# Nanobody replacements at the surface of a LytTR family regulator

The target is a LytTR family transcriptional regulator from Spirosoma.

Target sequence: MTSASAPNAIKLPSISDPVAIDFITYLEGYGNYTRVYQQAKSTPLVISQTLKWFEDQLPAFIRTHKSMMVNPSYVATISQGDDARTIRLKLVDGSWISVSRRRADLVRGKLTTLRR

Starting nanobody, numbered sequentially along the chain: QVQLQESGGGLVQPGGSLTLSCAASGYTYLIKLMGWFRQAPGKENEGVAAINIKSGSTTYADSVKGRFTISRDNAKDTVYLRMNSLKPEDTAIYYCASLARNPGTFLATFYWGQGTQVTVSS

Backbone model:
Amino acid sequence: MTSASAPNAIKLPSISDPVAIDFITYLEGYGNYTRVYQQAKSTPLVISQTLKWFEDQLPAFIRTHKSMMVNPSYVATISQGDDARTIRLKLVDGSWISVSRRRADLVRGKLTTLRR
Amino acid sequence: QVQLQESGGGLVQPGGSLTLSCAASGYTYLIKLMGWFRQAPGKENEGVAAINIKSGSTTYADSVKGRFTISRDNAKDTVYLRMNSLKPEDTAIYYCASLARNPGTFLATFYWGQGTQVTVSS
Repeated sequence: MTSASAPNAIKLPSISDPVAIDFITYLEGYGNYTRVYQQAKSTPLVISQTLKWFEDQLPAFIRTHKSMMVNPSYVATISQGDDARTIRLKLVDGSWISVSRRRADLVRGKLTTLRR
Repeated sequence: QVQLQESGGGLVQPGGSLTLSCAASGYTYLIKLMGWFRQAPGKENEGVAAINIKSGSTTYADSVKGRFTISRDNAKDTVYLRMNSLKPEDTAIYYCASLARNPGTFLATFYWGQGTQVTVSS
């Protein structure tokens, strides 16, 4: 079975049970802390680790901004502003995810590139 | 493309139980997650429970953990929400939802059912 070859949960500091990666929707860095948002949870976990630490732990996620990282499985829309490098992501739950200008082309490519 | 049909709602006394069902049809191979949301009158829509269709992993809102159980029957493309120890605060319209990937991209869409009323009242 294909799922047996990769971890599907992450052990977080100060959290007793591993957190299922499938239900993490996005992460937001704030100072020395990261907020971890999850499906069906009304409040995020607040973890004393940097967003960089999470980036290293969650290679399938996309770092969109110095303070934002997203699970691509939850992205519904890429919203473009006045030029090609001004984009934001809208998640299926309505949350908006910032994308820095320098990451715009990479993020768009990861989310819309078709494999023929 | 994905269509969802809920069933099993109704009127129940406090402390009672109900089981909701949600049958999916149309391009169901694209579904990654299924789950339940609810909306009480005058309140925001809130997530209740979700299940990963492939792995079986589950998550629950804190307000229902230990009382509600989500499960799946992949042969029928159906998920169930078994609700025990129901409280008046559980009164709401319950909506089935599915997170499905769009073909050829990583972009995703939520599909929603029409809702089924659950009323917990003496």

All structures and binding effects described here come from computation, and none has been measured.

## The CDR loops

Problem: Does L99Y+T105S+F110Y, all in CDR3, improve predicted binding over the starting design, which serves as the first reference?

Solution: No, predicted binding is far worse. In the reference, binder Leu99 rests against target Tyr74 and Val92, binder Thr105 against target Thr112, and binder Phe110 against target Val92. The variant has no reliable placement. The tyrosines may be too bulky or polar here, but no single replacement can be blamed.

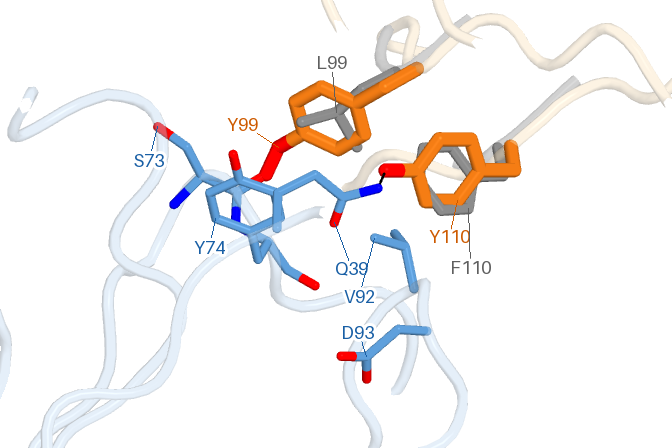
L99Y and F110Y near target Tyr74 and Val92, with old side chains gray, new ones orange and target residues blue. Each close-up shows one of several predicted models, with close polar atoms joined by dashes; the text follows the consensus of the predictions, so the two can differ.

Problem: Is S57L, in CDR2, an upgrade over the reference?

Solution: No, it is a sideways move in predicted binding. Binder Ser57 only grazes target Asn8 and Phe23. Leucine settles against that asparagine, but a polar loop residue probably offers little to a hydrophobic side chain.

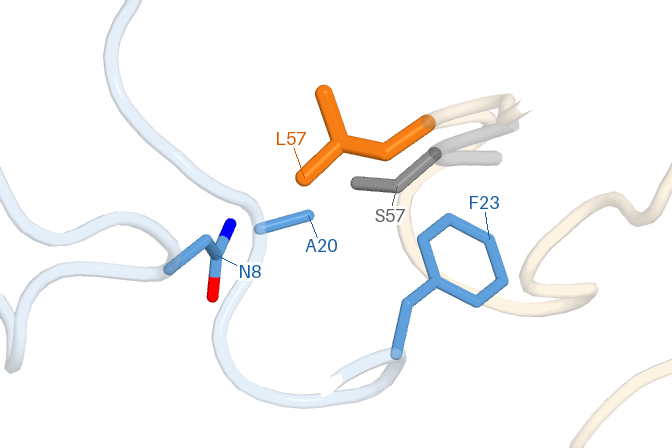
S57L beside target Asn8, Ala20 and Phe23.

Problem: Is binding lost with L33I, in CDR1?

Solution: No, a gain is predicted, and this variant becomes the reference. Binder Leu33 contacts target Phe23 and Tyr74, whereas isoleucine keeps only the phenylalanine. Branching closer to the backbone may fit better, though the contacts alone do not explain the gain.

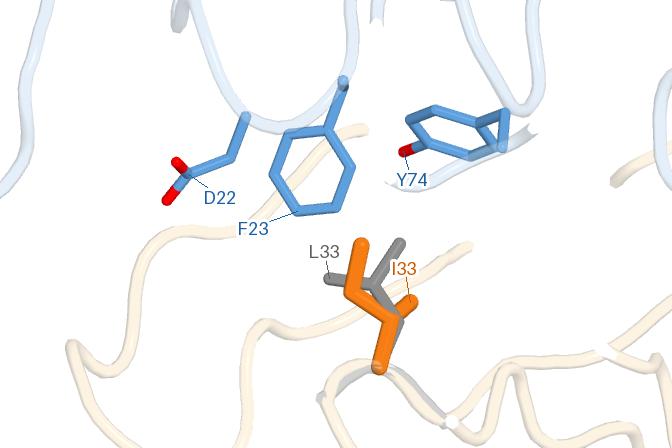
L33I with target Asp22, Phe23 and Tyr74.

Problem: Does K54S, in CDR2, help the nanobody bind?

Solution: No, computed binding stays about the same, and the reference is kept. Neither lysine nor serine holds a lasting contact with the target, so the positive charge appears dispensable.

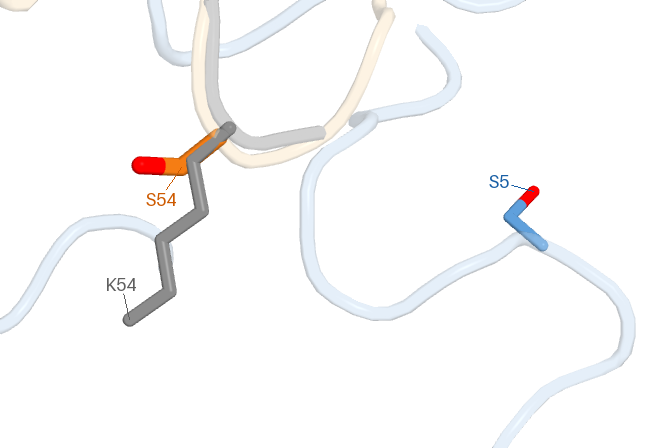
K54S shown with target Ser5.

Problem: Is I33S+N52D+F106I, spanning all three CDRs, a step up from the reference?

Solution: Yes, it is a predicted upgrade and becomes the new reference. Binder Ser33 only brushes target Phe23, where isoleucine sits snugly. Binder Asn52 hydrogen-bonds to target Asp22, while aspartate instead puts a like charge nearby and leans on target Phe23. Binder Ile106 gives up the phenylalanine's contacts with target Leu114 and Arg116.

These changes look mostly unfavorable, but the nanobody also shifts. Binder Lys32 gains a salt bridge to target Asp22, and binder framework residue Phe37 meets target Gln39 and Val92. Binder Tyr60 and Asp62 release target Lys41, and binder Leu99 leaves target Tyr74. The new placement may account for the gain, which cannot be assigned to one replacement.

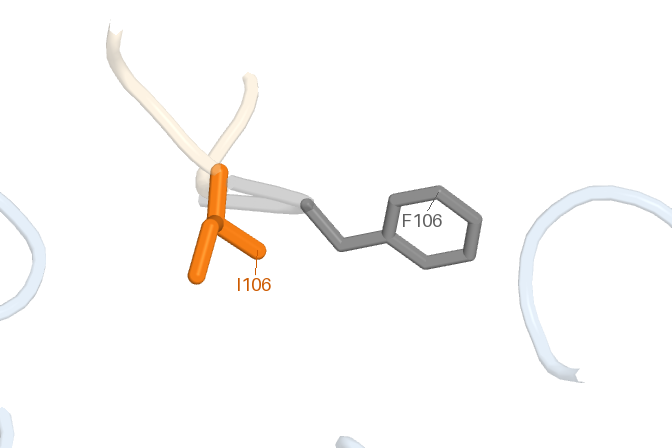
F106I with the old binder laid onto the new pose and no target residue close enough to draw.

## Around target Asp22 and Phe23

Problem: Does A50W, in CDR2, cost binding?

Solution: Yes, predicted binding declines sharply. The methyl group of binder Ala50 lies against Phe23 on a target helix, and with tryptophan no dependable complex emerges. The indole ring probably needs more room than this spot allows.

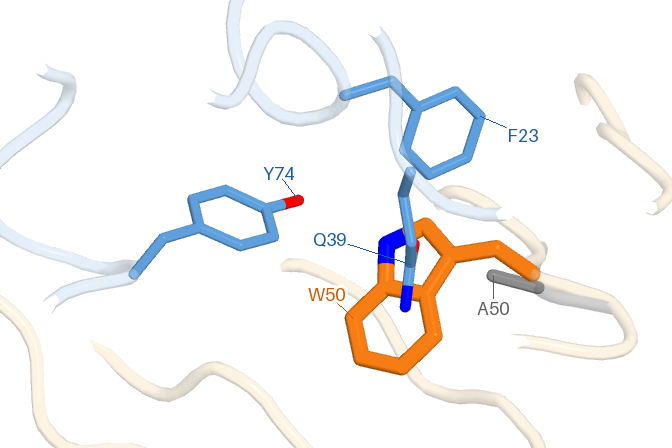
A50W laid onto the earlier design's pose, near target Phe23, Gln39 and Tyr74.

Problem: Does S33L, which restores the original CDR1 residue, strengthen binding?

Solution: No, modelled binding hardly changes, so serine stays. Leucine turns a glancing contact with target Phe23 into packing against both it and target Asp22. Binder Thr59 gains a hydrogen bond to target Gln39 and contact with target Lys41, from which binder Lys65 moves away. However, binder Ala50 loses target Phe23, so gains and losses may cancel.

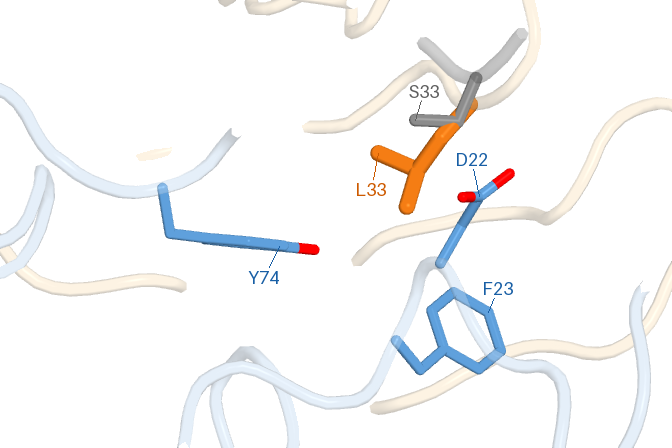
S33L beside target Asp22, Phe23 and Tyr74.

Problem: Is S33P+A50I+A108S an upgrade over the reference?

Solution: No, it is a large predicted downgrade. In the reference, binder Ser33 and Ala50 lie by target Phe23, and the backbone of binder Ala108 hydrogen-bonds to target Ser73. The variant cannot be placed with confidence. Isoleucine may crowd the target's aromatic ring, or proline may distort CDR1, but their effects are not separated.

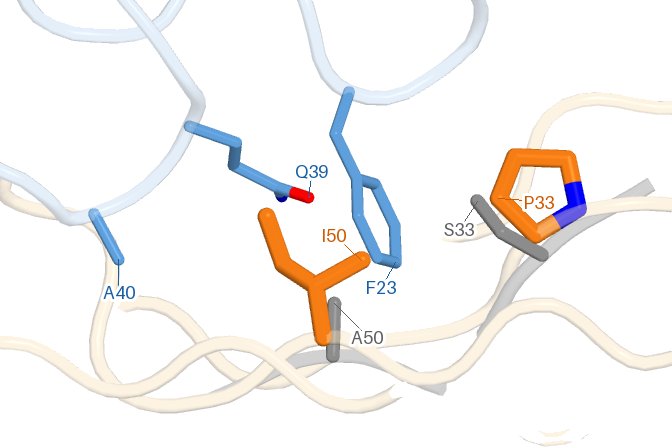
A50I and S33P laid onto the earlier design's pose, near target Phe23, Gln39 and Ala40.

Problem: Is binding lost with T58A+L99H+L107I?

Solution: Yes, computed binding falls steeply. Binder Ala58 loses threonine's faint contact with target Phe23. Binder His99 keeps leucine's contact with target Asp22 and adds packing and a hydrogen bond to target Ser73. Binder Ile107 retains target Pro72, Ser73 and Leu114, and binder Ile106 now reaches that leucine too. These contacts do not explain the decline, a reminder that a busier interface need not be a better one.

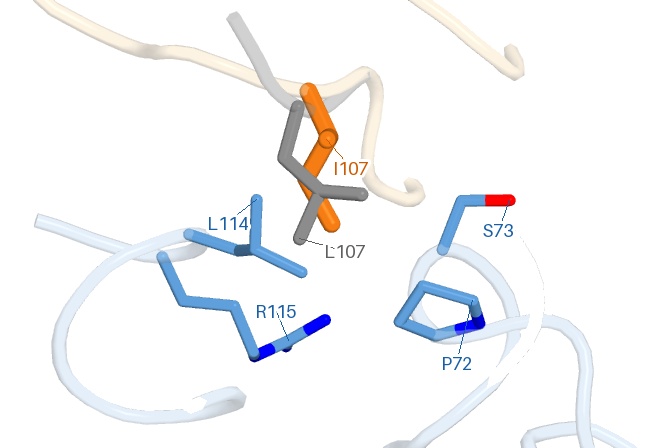
L107I against target Pro72, Ser73, Leu114 and Arg115.

Problem: Does A50Y make the nanobody bind better?

Solution: No, it is expected to bind far worse. The close fit of binder Ala50 against target Phe23 gives way to an uncertain complex. Aromatic rings can stack favorably, but only when there is space, and tyrosine, like tryptophan, seems to overfill this position.

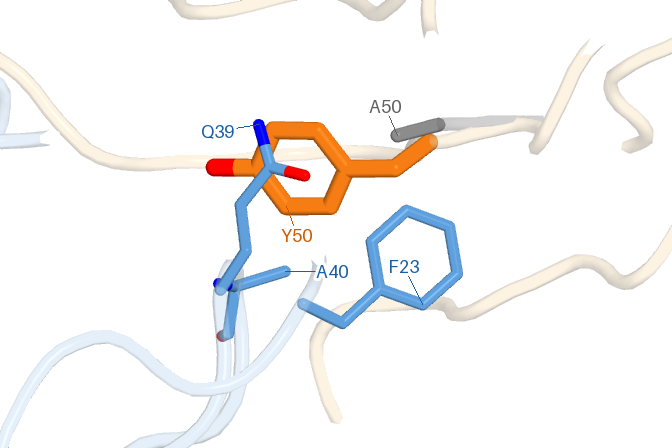
A50Y laid onto the earlier design's pose, near target Phe23, Gln39 and Ala40.

Problem: Is T58S+L99E+T109A an improvement on the reference?

Solution: No, it is a major downgrade in predicted binding. In the reference, binder Thr58 and Thr109 skim target Phe23 and Ser73 respectively, while binder Leu99 rests on target Asp22. The variant finds no convincing orientation. Repulsion between the new glutamate and the target's aspartate is plausible, though the threonine replacements may also contribute.

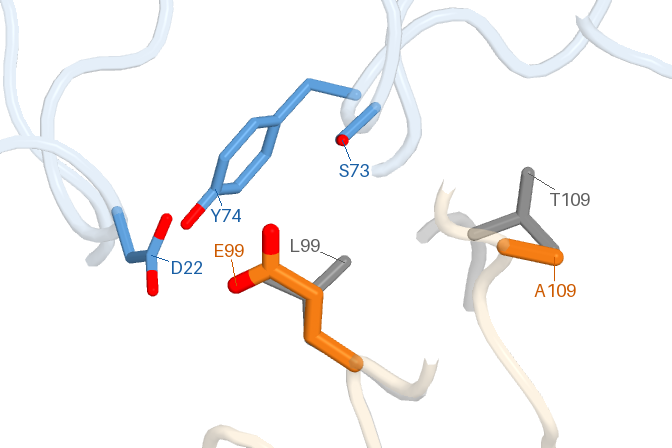
T109A and L99E laid onto the earlier design's pose, near target Asp22, Ser73 and Tyr74.

## Around target Ser73, Val92 and Leu114

Problem: Does binding suffer with L107F, in CDR3?

Solution: No, it is predicted to be preserved, and the reference stays. Phenylalanine keeps the contacts of binder Leu107 with target Pro72, Ser73 and Leu114 and extends to target Arg115. This helical patch seems to accept a larger hydrophobic group without rewarding it.

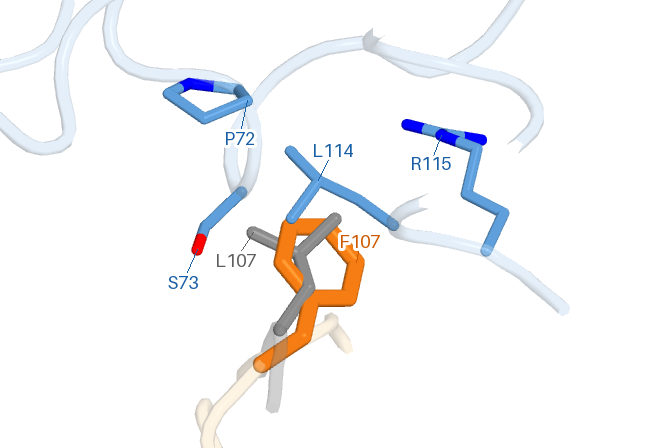
L107F against target Pro72, Ser73, Leu114 and Arg115.

Problem: Does I51P+K54R+F110L improve binding?

Solution: No, modelled binding is much weaker. In the reference, binder Ile51 and Lys54 lightly touch target Phe23 and Asn8 respectively, and binder Phe110 lies against target Tyr74 and Val92. No trustworthy arrangement emerges for the variant. Proline lacks a backbone NH and might disrupt the start of CDR2, but it is not tested alone.

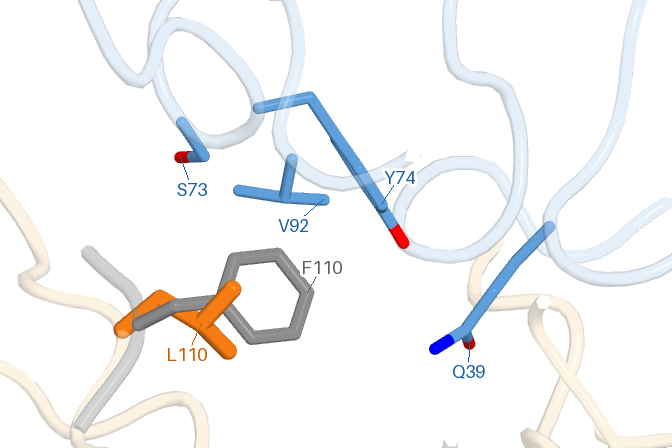
F110L, with the variant laid onto the earlier design's pose, near target Tyr74 and Val92.

Problem: Is L107V an upgrade over the reference?

Solution: No, predicted binding is about level, and leucine is kept. The smaller valine still reaches target Pro72, Ser73 and Leu114. Together with the phenylalanine variant, this suggests that exact size matters little at binder position 107.

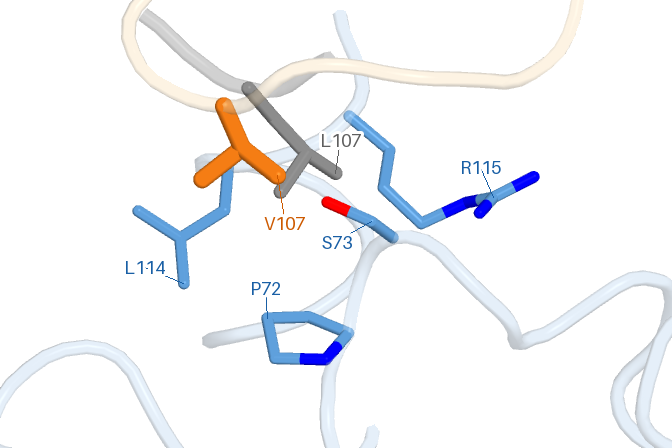
L107V against target Pro72, Ser73, Leu114 and Arg115.

Problem: Is binding lost with F110K, in CDR3?

Solution: Yes, predicted binding declines. Lysine keeps the phenylalanine's contact with target Val92 but loses target Tyr74. As the nanobody shifts, binder Phe37 leaves target Gln39 and Val92, and binder Glu44 loses its salt bridge to target Lys90. In exchange, binder Lys32 meets target Ser73, while target Asp22 gains packing from binder Asp52 and a hydrogen bond from binder Ser55. Lysine may be a poor match for the nonpolar valine beside it.

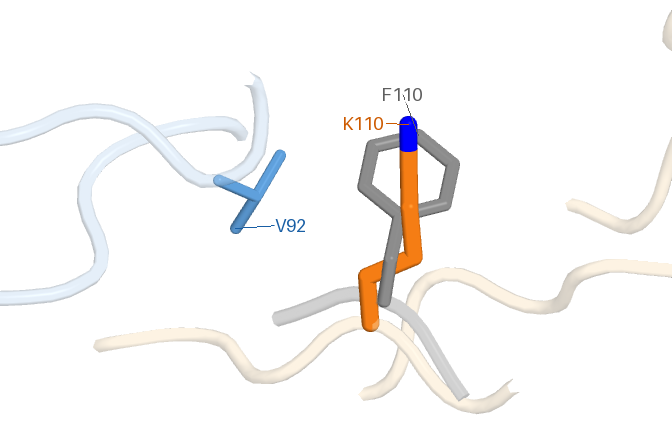
F110K near target Val92, with the old binder laid onto the new pose.

Problem: Does F110L on its own give better binding?

Solution: No, computed binding stays about the same, and phenylalanine remains. Leucine loses target Tyr74 and only grazes target Val92. The nanobody shifts with the same gains and losses elsewhere as with lysine, so that exchange alone is unlikely to explain lysine's penalty. Nor does F110L alone reproduce the decline with I51P+K54R+F110L.

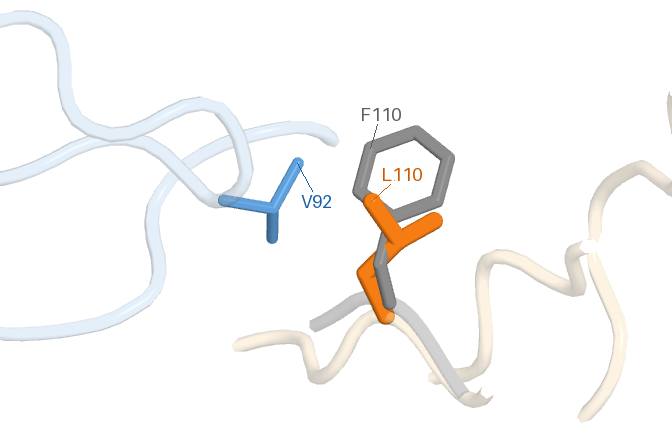
F110L near target Val92, with the old binder laid onto the new pose.

Problem: Is K32V+A108V+F110K a step up from the reference?

Solution: No, it is a predicted downgrade. Binder Val32 loses lysine's salt bridge to target Asp22, and binder Lys110 again keeps target Val92 without Tyr74. Binder Val108 trades alanine's hydrogen bond with target Ser73 for a backbone pairing with target Val75, and nestles against target Ser73, Tyr74 and Val92.

The nanobody shifts, losing the same framework contacts, while binder Asp52 and Ser55 engage target Asp22 and the backbone of binder Tyr60 bonds to target Lys41. Since F110K alone is also unfavorable, the effects of the valines remain unclear.

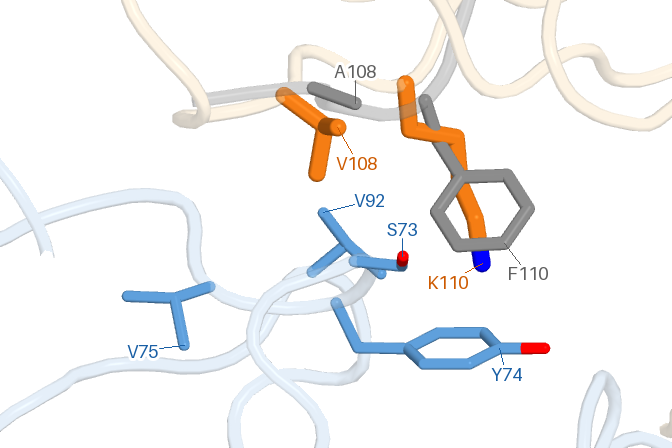
A108V and F110K near target Ser73, Tyr74, Val75 and Val92, with the old binder laid onto the new pose.

Problem: Is binding lost with K32R+P103I+F110R?

Solution: No, it is preserved in the prediction, and the reference stands. Binder Arg32 leaves target Asp22 to lie against target Ser73 and hydrogen-bond to its backbone. Binder position 103 has no persistent contact before or after. Binder Arg110 loses target Tyr74, keeps target Val92 and hydrogen-bonds to target Gln39. The nanobody shifts, with the same changes elsewhere as in the preceding variant. Finding a polar partner may help arginine where lysine finds none, though the accompanying replacements could also compensate.

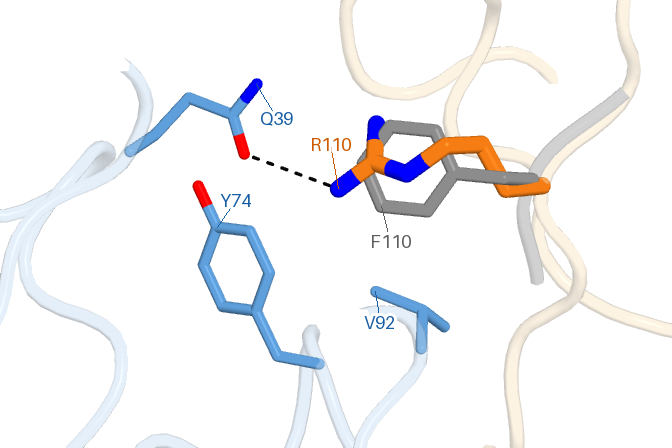
F110R near target Gln39, Tyr74 and Val92, with the old binder laid onto the new pose.

## The whole interface

The best design is the I33S+N52D+F106I variant, which differs from the start by L33S+N52D+F106I. It is predicted to bind far better than the starting nanobody, and its interface is modelled with confidence.

Final sequence: QVQLQESGGGLVQPGGSLTLSCAASGYTYLIKSMGWFRQAPGKENEGVAAIDIKSGSTTYADSVKGRFTISRDNAKDTVYLRMNSLKPEDTAIYYCASLARNPGTILATFYWGQGTQVTVSS

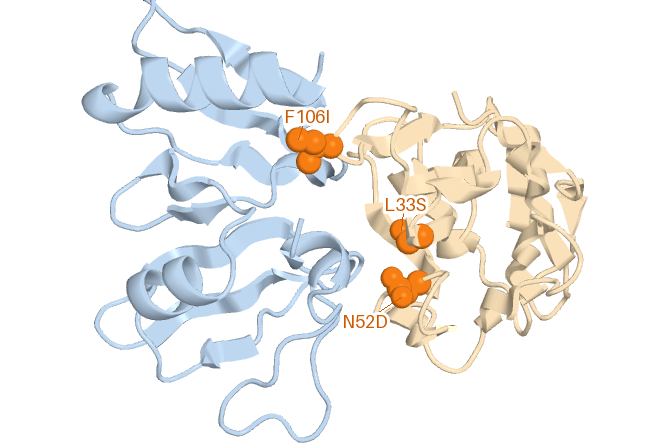
The final complex, with the target pale blue, the binder pale orange and side chains that differ from the start as orange spheres.

Around target Asp22 and Phe23, the predictions favor a small side chain at binder position 50, where alanine fits and tryptophan or tyrosine is strongly disfavored. In the best design, binder Asp52 and Thr59 also contact target Phe23, while binder Lys32 and Leu99 meet target Asp22. Leucine is the safest choice at position 99, since every variant replacing it fares far worse, although each carries other replacements. Binder position 33 accepts serine or leucine in this setting.

Along CDR3, the predictions support a hydrophobic residue of flexible size at position 107, facing target Pro72, Ser73 and Leu114, with the backbone of binder Ala108 bonded to that serine. Binder position 110 suits phenylalanine or leucine, and tolerates arginine in the combination tried. The binder's framework contributes too: its Phe37, Asn45 and Trp112 gather around target Val92, and its Glu44 pairs with target Lys90.

The predictions argue against large aromatics at binder position 50, lysine at 110 and, less certainly, proline at 33 or 51. They favor side chains that fit the available space over those that merely add contacts.